Q: What chemical problem does the site on this bacterial glutaredoxin family protein pose for an antibody Fv?

A: It mixes acidic and basic side chains with aromatic and aliphatic ones, spread over helices, strands and loops. A binder has to cover the greasy parts without burying a charge that lacks a partner. All structures and binding outcomes here come from computation, not measurement.

Q: These are the starting sequences, numbered sequentially along each chain and not by an antibody scheme.

Target: MWSGDRSASRRSRGSSITNGAGSITGNPRHQVVLYTREGCSLCRTAKAAILAVRRQVAFEFREIDIGWSGELYEEHKHDIPVVEIDGKRAFKHRVDPAVLKERLR

Starting Fv: VH: QVQLPESGPRLVKPSETLSLTCSVSGESILNKWNAWTWIRQHPGKGLEWIGNIYYKGSTKYSPSLKTRLTISIDTSKNQFYLRLNSATAADTAVYYCARLNYMVSSDGGHRRIMIVWGQGTTVTVSS VL: DIVMTQSPLSLPVTPGEPASISCRSSQSLLTSYGRNNLDWYLQKPGQSPQLLIYLASNRASGVPDRFSGSGSGTYFTLKISRVEAEDVGVYYCMQVRHGPLTFGQGTKVEIK

Predicted complex (target, then binder):
Amino acid sequence: MWSGDRSASRRSRGSSITNGAGSITGNPRHQVVLYTREGCSLCRTAKAAILAVRRQVAFEFREIDIGWSGELYEEHKHDIPVVEIDGKRAFKHRVDPAVLKERLR
Amino acid sequence: QVQLPESGPRLVKPSETLSLTCSVSGESILNKWNAWTWIRQHPGKGLEWIGNIYYKGSTKYSPSLKTRLTISIDTSKNQFYLRLNSATAADTAVYYCARLNYMVSSDGGHRRIMIVWGQGTTVTVSS
Amino acid sequence: DIVMTQSPLSLPVTPGEPASISCRSSQSLLTSYGRNNLDWYLQKPGQSPQLLIYLASNRASGVPDRFSGSGSGTYFTLKISRVEAEDVGVYYCMQVRHGPLTFGQGTKVEIK
Repeated sequence: MWSGDRSASRRSRGSSITNGAGSITGNPRHQVVLYTREGCSLCRTAKAAILAVRRQVAFEFREIDIGWSGELYEEHKHDIPVVEIDGKRAFKHRVDPAVLKERLR
Repeated sequence: QVQLPESGPRLVKPSETLSLTCSVSGESILNKWNAWTWIRQHPGKGLEWIGNIYYKGSTKYSPSLKTRLTISIDTSKNQFYLRLNSATAADTAVYYCARLNYMVSSDGGHRRIMIVWGQGTTVTVSS
Repeated sequence: DIVMTQSPLSLPVTPGEPASISCRSSQSLLTSYGRNNLDWYLQKPGQSPQLLIYLASNRASGVPDRFSGSGSGTYFTLKISRVEAEDVGVYYCMQVRHGPLTFGQGTKVEIK
């Protein structure tokens, strides 16, 4: 078992502290999050657009199925696919790859 | 790294409330992509999911326990809690807190749930 | 709730020989994206469960290649090609397709 059970060092507070993708020390990358749900064809299209941009621009990408959290479901159910960049909503329903690329500069 | 030590009394008298704390370190409990989870394991038996709490405080409980169960969150302390009222000997178990992360980054767009487990604490409900 | 059923519940093995554990779910764990949301965990004596296999067939980091997972839909198998003494413990399948998370009863693997 590899997982970080061993890195009991405090650093991980490297914080920061926050897990997740996103910026910590030294090498900030943008964090792109796609909120999606199984069976959503617009979501598959949005994901394809994001992955296409990722071939050209480095960023952290995460996909969340809102069906696993009642809170996320209620927040996003009418707007999916929803894309956040660094925690702020950037797109809903559709992702224009050129606009995404510009926002990641 | 994320660590999830459990704490609380190891002996509980029948009919009293079983109370445990999970102290989360290495990650904010406000992470909206996680469920904060309690799971238990009775002596010689398998694992049993107890319930989840999410970052805004909503909960989901095991149907078999929900009438006696409260899970709560204190974001200022980065902790979440288990309270199980009216304890009986049947509640004797090892109790784990866990983090379910239901967001997975991958170039293939994989979706999965990752679990980080606490160390576990044994709670005995004495007869 | 999705019911998970493991077989066998007890599996005495001789070191060096293969072992196989099955897991059946009361509902399909296959998603529309072609993934099976079934994980396998090993709980060694005195330890927390540790992930062995995720999404039915992918070994977690650091897991020896003698462990393999297979199956789809409602029936899944964990195989150990050559059991070693360090493989003793209780193996659980766990579904991650629908809440609440549910587990098989566990299969206790021990050296005979």

Where do they meet?

A: Residues marked heavy or light are the antibody's, and all others are the target's. In the starting model, heavy CDR-H1 lies against V33, Y35 and I64, and CDR-H2 against S69 and E71. CDR-H3 reaches R54, the stretch from R62 to D65, and W68. The light chain touches E38, R44 and W68. Each variant is compared with the parent sequence, meaning the best design so far.

Q: Suppose I claim that heavy K60→Y is predicted to impair recognition of the target. Is that true?

A: True, predicted recognition is impaired. Heavy K60, in CDR-H2, has no steady contact with the target, and the tyrosine variant yields no reliable model of the complex. The contacts therefore don't explain the loss. The starting design remains the parent sequence.

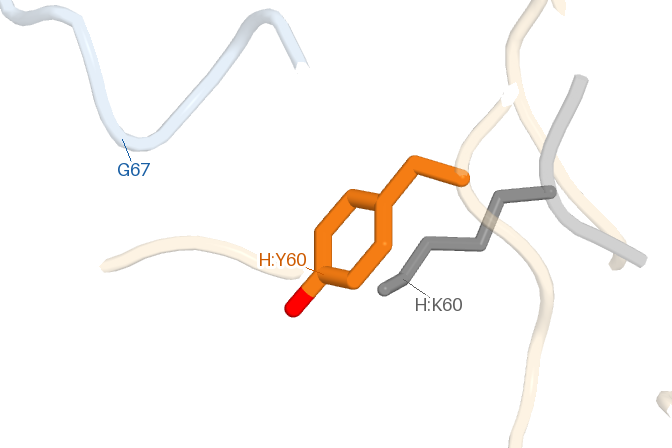
Heavy K60→Y is shown near target G67, with the old side chain gray, the new one orange and target residues blue, as in all the close-ups. Each close-up shows one of several predicted models, with close polar atoms joined by dashes; the description keeps to bonds found in a majority of the models.

Q: Is heavy M103→A a predicted gain or a loss for binding?

A: Seemingly a gain. The methionine in CDR-H3 packs against R62 and I64, whereas alanine only grazes R62, E63 and I64. Heavy R111 also loses its salt bridge to E63. Reduced contact doesn't explain an improvement, though a small side chain may let the loop settle more easily against this strand. The edit enters the parent sequence.

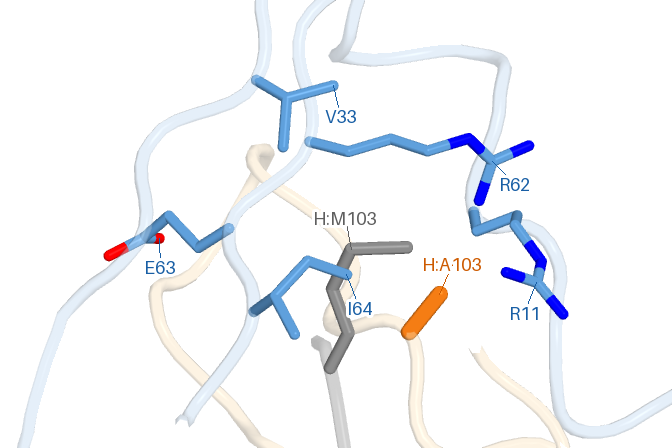
Heavy M103→A is shown with target R62, E63 and I64.

Q: I'm tempted to drop heavy G57→N. Would I miss a better predicted binder?

A: No, drop it, as predicted binding declines. Heavy G57 in CDR-H2 hydrogen-bonds to E71 through its backbone, and with asparagine the complex cannot be placed with confidence. Glycine allows backbone angles that other residues find costly, so the turn may depend on it.

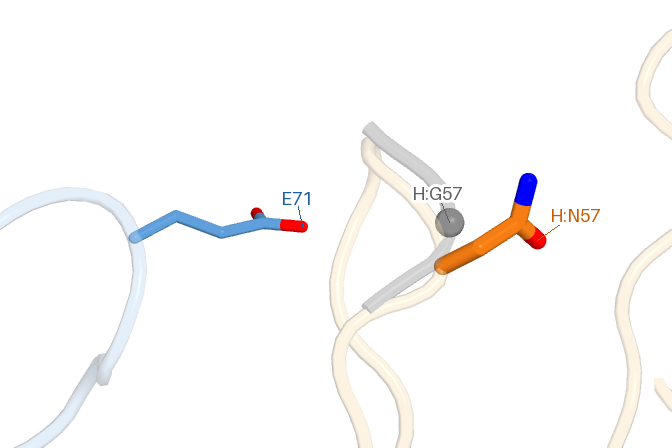
Heavy G57→N is shown with target E71.

Q: With heavy K32→Q / light S61→D, would the modelled antibody hold the target more firmly?

A: No, less firmly in the prediction. Heavy K32 in CDR-H1 makes a hydrogen bond to Y35 and a salt bridge to E84, while the backbone of light S61 in CDR-L2 bonds to S3 and S7. The variant has no trustworthy pose. Glutamine cannot supply the charge for that salt bridge, but either edit could be responsible. Neither is kept.

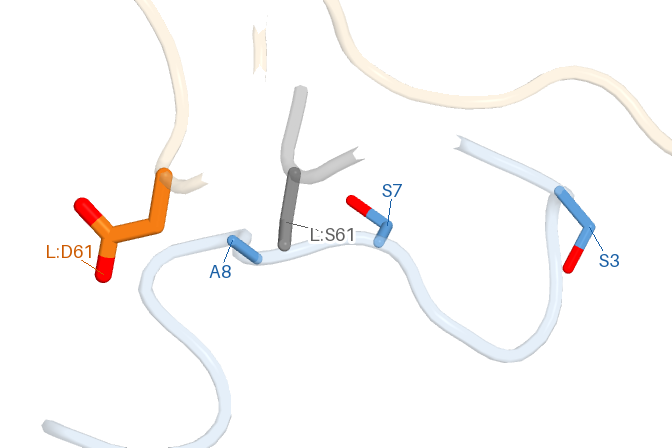
Light S61→D is shown with target S3, S7 and A8.

Q: Does heavy I113→T make the predicted association less stable?

A: Yes, the computed association is less stable. Heavy I113 in CDR-H3 rests against W68, and the threonine variant has no dependable bound arrangement. Threonine keeps the branched shape but is smaller and carries a hydroxyl, which probably makes it a poorer cover for an indole ring. Isoleucine stays.

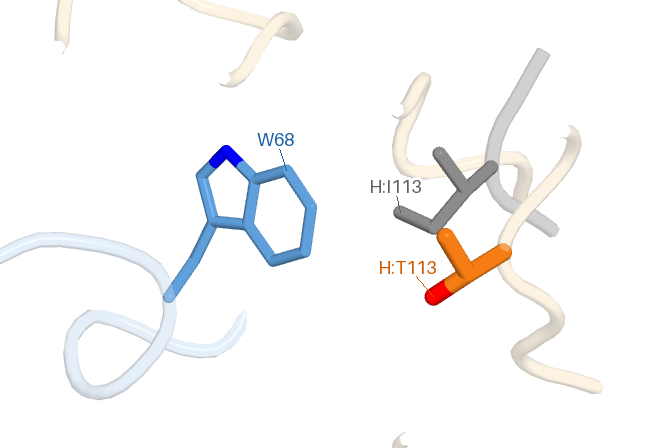
Heavy I113→T is shown with target W68.

Q: Heavy D107→N / light R97→K should impair predicted recognition. True?

A: Not true, predicted recognition stays steady. In the current parent sequence, heavy D107 in CDR-H3 merely brushes R10 and R11, while asparagine hydrogen-bonds to R54. Light position 97, in CDR-L3, packs against E38 as either arginine or lysine, and light H98 gains contact with E38 too. Both edits are conservative, and the added contacts bring no net benefit. The pair is not carried forward.

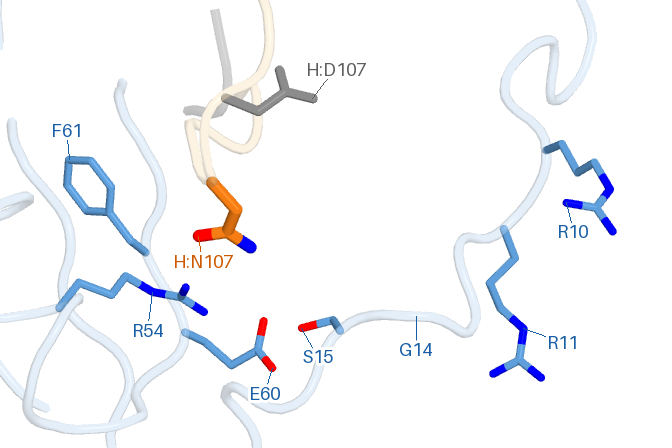
Heavy D107→N is shown with target R10, R11 and R54.

Q: Does light H98→F come out as a gain or a loss in the models?

A: Seemingly neither; predicted binding is a wash. This CDR-L3 histidine only skims W68, and phenylalanine skims both W68 and E38. Heavy L100 picks up packing against W68. A greasier ring presumably earns little where it buries so little surface, and histidine is retained.

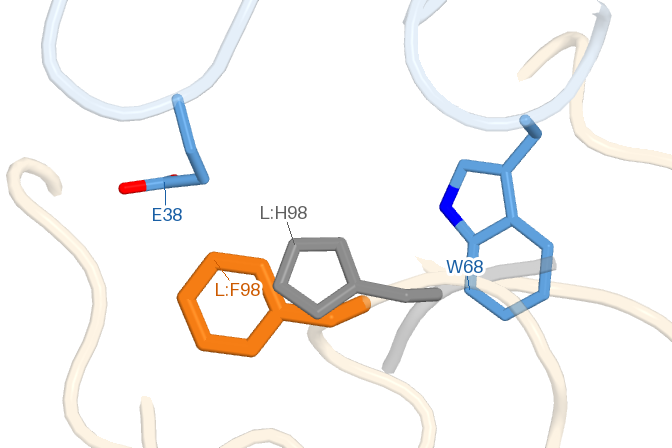
Light H98→F is shown with target E38 and W68.

Q: If I set aside heavy G57→Y / heavy R111→K, do I lose a better predicted binder?

A: No, set it aside, because predicted binding falls. In the parent sequence, the heavy G57 backbone bonds to E71, and heavy R111 in CDR-H3 lies against D65 and forms a salt bridge with it. The variant gives no credible pose. Lysine keeps the charge but lacks arginine's broad hydrogen-bonding group. The result also fits a need for glycine at heavy 57, although the two effects cannot be separated.

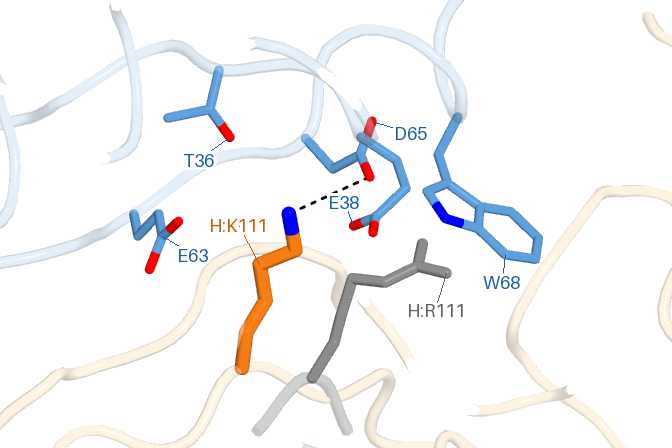
Heavy R111→K is shown with target D65 and nearby E38, E63 and W68.

Q: Would heavy S58→N give a firmer modelled hold?

A: No, the predicted hold is less firm. Heavy S58 in CDR-H2 sits against E71 and hydrogen-bonds to it through both backbone and side chain. With asparagine, the binding position becomes uncertain. An amide can also donate a hydrogen bond, but its longer reach probably spoils this close fit around the carboxylate. Serine stays.

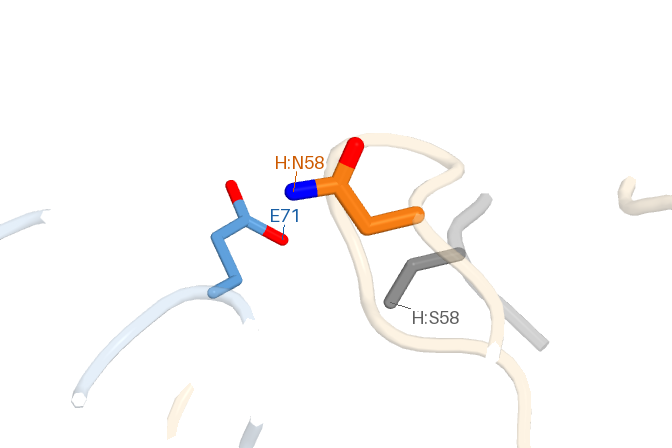
Heavy S58→N is shown with target E71.

Q: Is the association expected to be less stable with heavy S106→Y?

A: No, it is predicted to become much more stable. The serine in CDR-H3 hydrogen-bonds to R54 and touches F61. Tyrosine packs against K47, L51 and F61 and hydrogen-bonds to K47 and E63, while its backbone bonds to R54 and to the backbone of F61. The ring apparently fills a hydrophobic patch between helix and strand, leaving its hydroxyl among charged partners.

Elsewhere, heavy W33 gains a hydrogen bond to Y35, heavy L100 packs against W68, and heavy D107 forms a salt bridge with R29. The heavy G57 bond to E71 is lost. Tyrosine joins heavy A103 in the parent sequence.

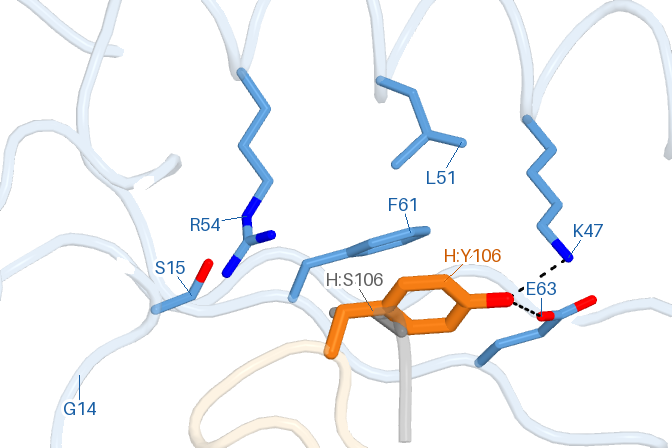
Heavy S106→Y is shown with target K47, L51, R54, F61 and E63.

Q: I'd guess heavy W33→F impairs predicted recognition. True?

A: Not true, recognition is about level in the prediction. The CDR-H1 tryptophan covers V33, R62 and I64 and hydrogen-bonds to Y35. Phenylalanine keeps only V33 and I64, but heavy A103 now meets R62 and heavy G57 regains its bond to E71. Aromatic cover of the two aliphatic residues may be what matters most. The parent sequence keeps tryptophan.

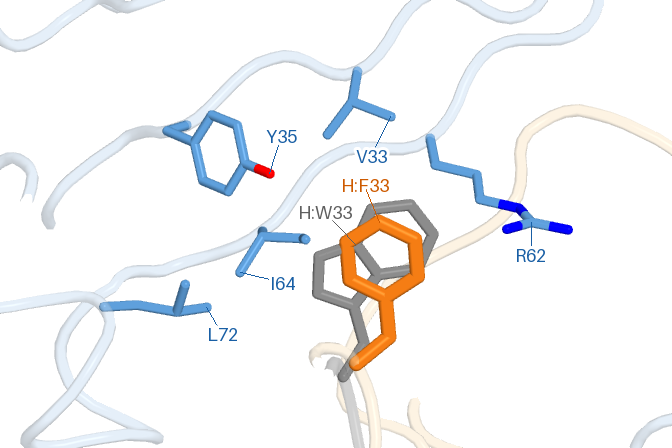
Heavy W33→F is shown with target V33, Y35, R62 and I64.

Q: Is heavy K60→Y / light Y33→Q a computed gain or a loss?

A: Seemingly neither, with predicted binding about the same. Heavy position 60 has no lasting target contact with either residue. Light Y33 in CDR-L1 grazes E38, R44 and E63, whereas glutamine packs against K47. Heavy K60→Y alone did harm earlier, so its effect may depend on the stronger parent sequence or on the accompanying edit. Neither edit is adopted.

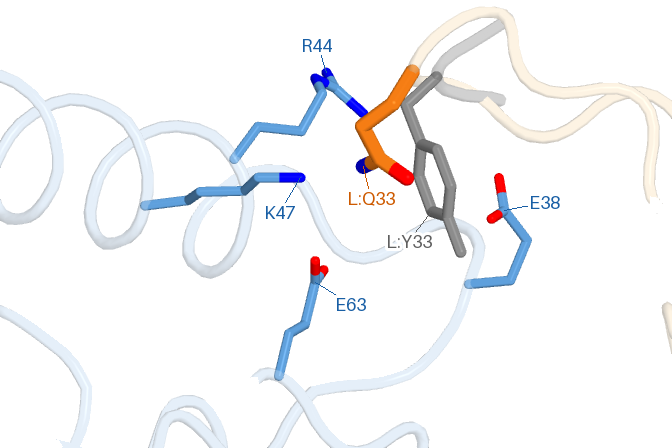
Light Y33→Q is shown with target E38, R44, K47 and E63.

Q: Would dropping heavy V104→I / light H98→Q mean missing a better predicted binder?

A: Yes, keep it, as it is predicted to bind better. Heavy position 104 in CDR-H3 makes the same backbone-to-backbone hydrogen bond with E63 as valine or isoleucine. Light position 98 stays at the fringe of W68. Meanwhile, E38 loses its backbone bond from light S32, along with its packing and salt bridge with light R97. These contacts don't account for the gain, and neither edit can be credited alone. Both enter the parent sequence.

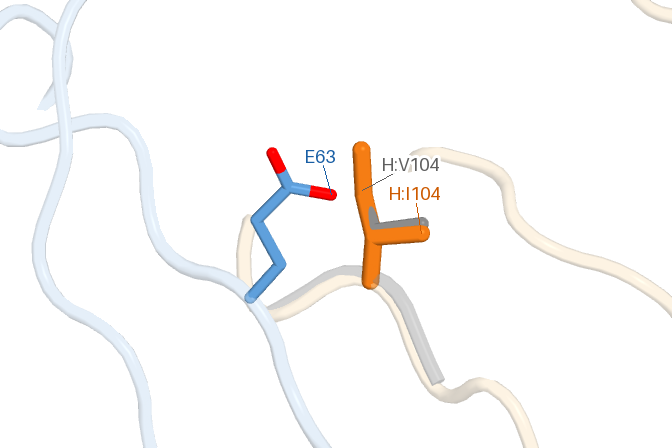
Heavy V104→I is shown with target E63.

Q: Would the antibody be expected to hold on more firmly with heavy D107→V?

A: No, far less firmly in the prediction. By now heavy D107 forms a salt bridge with R54, packs against E60 and hydrogen-bonds to the backbone of F61. Valine keeps only a faint touch on E60, and the return of the light S32 backbone bond to E38 doesn't make up for it. Asparagine was tolerated in an earlier paired variant and could still bond to R54, so the need may be for polarity more than strictly for charge. Aspartate stays.

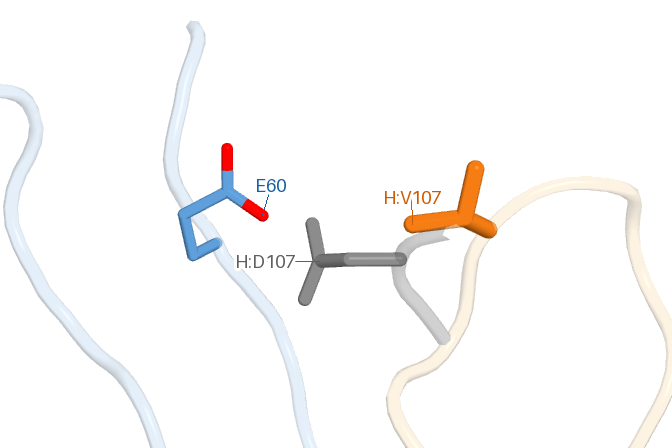
Heavy D107→V is shown with target E60, with the old binder laid onto the new pose.

Q: Does heavy Y54→D / heavy Y106→R make the modelled association less stable?

A: Yes, it is predicted to be far less stable. Heavy Y54 in CDR-H2 bonds to the W68 backbone and packs against S69, while aspartate only hydrogen-bonds to S69. Arginine at heavy 106 still touches F61, keeps the backbone bond to R54 and adds a salt bridge to E60. However, it loses tyrosine's contacts with K47, L51 and E63 and the backbone pairing with F61, and it puts a positive charge close to R54.

The pose shifts. Heavy W33 loses its bond to Y35 and heavy S58 both its bonds to E71. New contacts, from heavy K56 to E71, light Y33 to R44 and light R97 to E38, don't compensate. Losing the ring at heavy 106 is a plausible cause, but the two edits are not separated. Neither is kept.

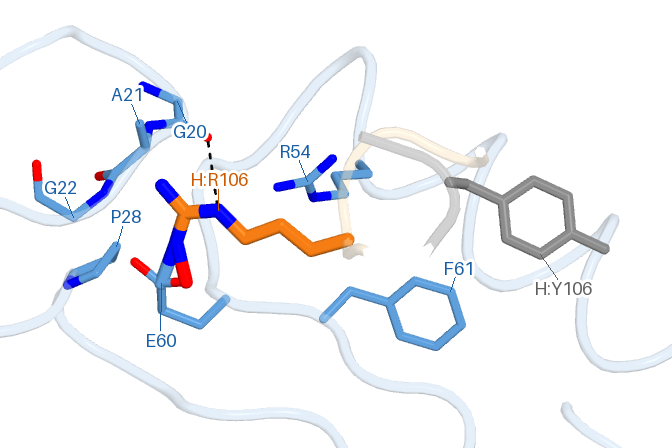
Heavy Y106→R is shown with target R54, E60 and F61, with the old binder laid onto the new pose.

Q: Which design is best overall?

A: The one carrying heavy M103→A / heavy V104→I / heavy S106→Y / light H98→Q. It is predicted to bind far better than the starting design, and its interface is modelled with confidence.

Final Fv: VH: QVQLPESGPRLVKPSETLSLTCSVSGESILNKWNAWTWIRQHPGKGLEWIGNIYYKGSTKYSPSLKTRLTISIDTSKNQFYLRLNSATAADTAVYYCARLNYAISYDGGHRRIMIVWGQGTTVTVSS VL: DIVMTQSPLSLPVTPGEPASISCRSSQSLLTSYGRNNLDWYLQKPGQSPQLLIYLASNRASGVPDRFSGSGSGTYFTLKISRVEAEDVGVYYCMQVRQGPLTFGQGTKVEIK

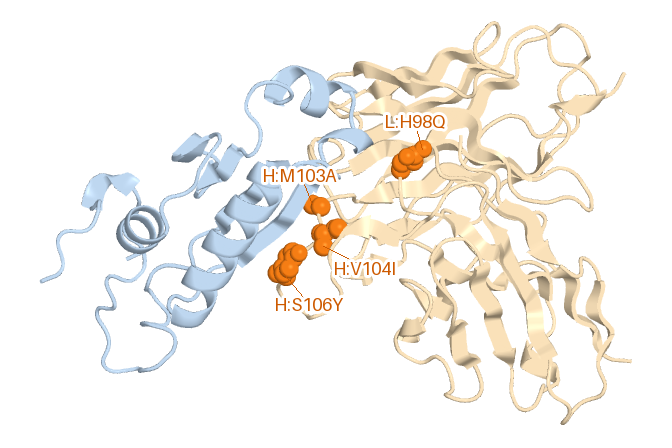
The whole final complex is shown with the target pale blue, the binder pale orange and the side chains that differ from the start as orange spheres.

Q: What does this target want from a binder?

A: The predictions favor a CDR-H3 that pairs its backbone with the target strand at F61 and E63. They favor tyrosine at heavy 106, with its ring on L51 and F61 and its hydroxyl by K47 and E63. Beside it, heavy 107 should be polar, with aspartate suiting R54, and heavy 103 does better small.

They also favor hydrophobic cover for W68, supplied by heavy L100, Y102 and I113 and light L101, and an aromatic residue at heavy 33 over V33 and I64. Near E71, the compact heavy G57 and S58 are preferred. The light contacts with E38 appear more negotiable.

The models argue against larger residues at heavy 57 or 58, threonine at heavy 113 and valine at heavy 107. Less certainly, since the evidence comes from a paired edit, they warn against trading the tyrosines at heavy 54 and 106 for charges, especially a positive one beside R54.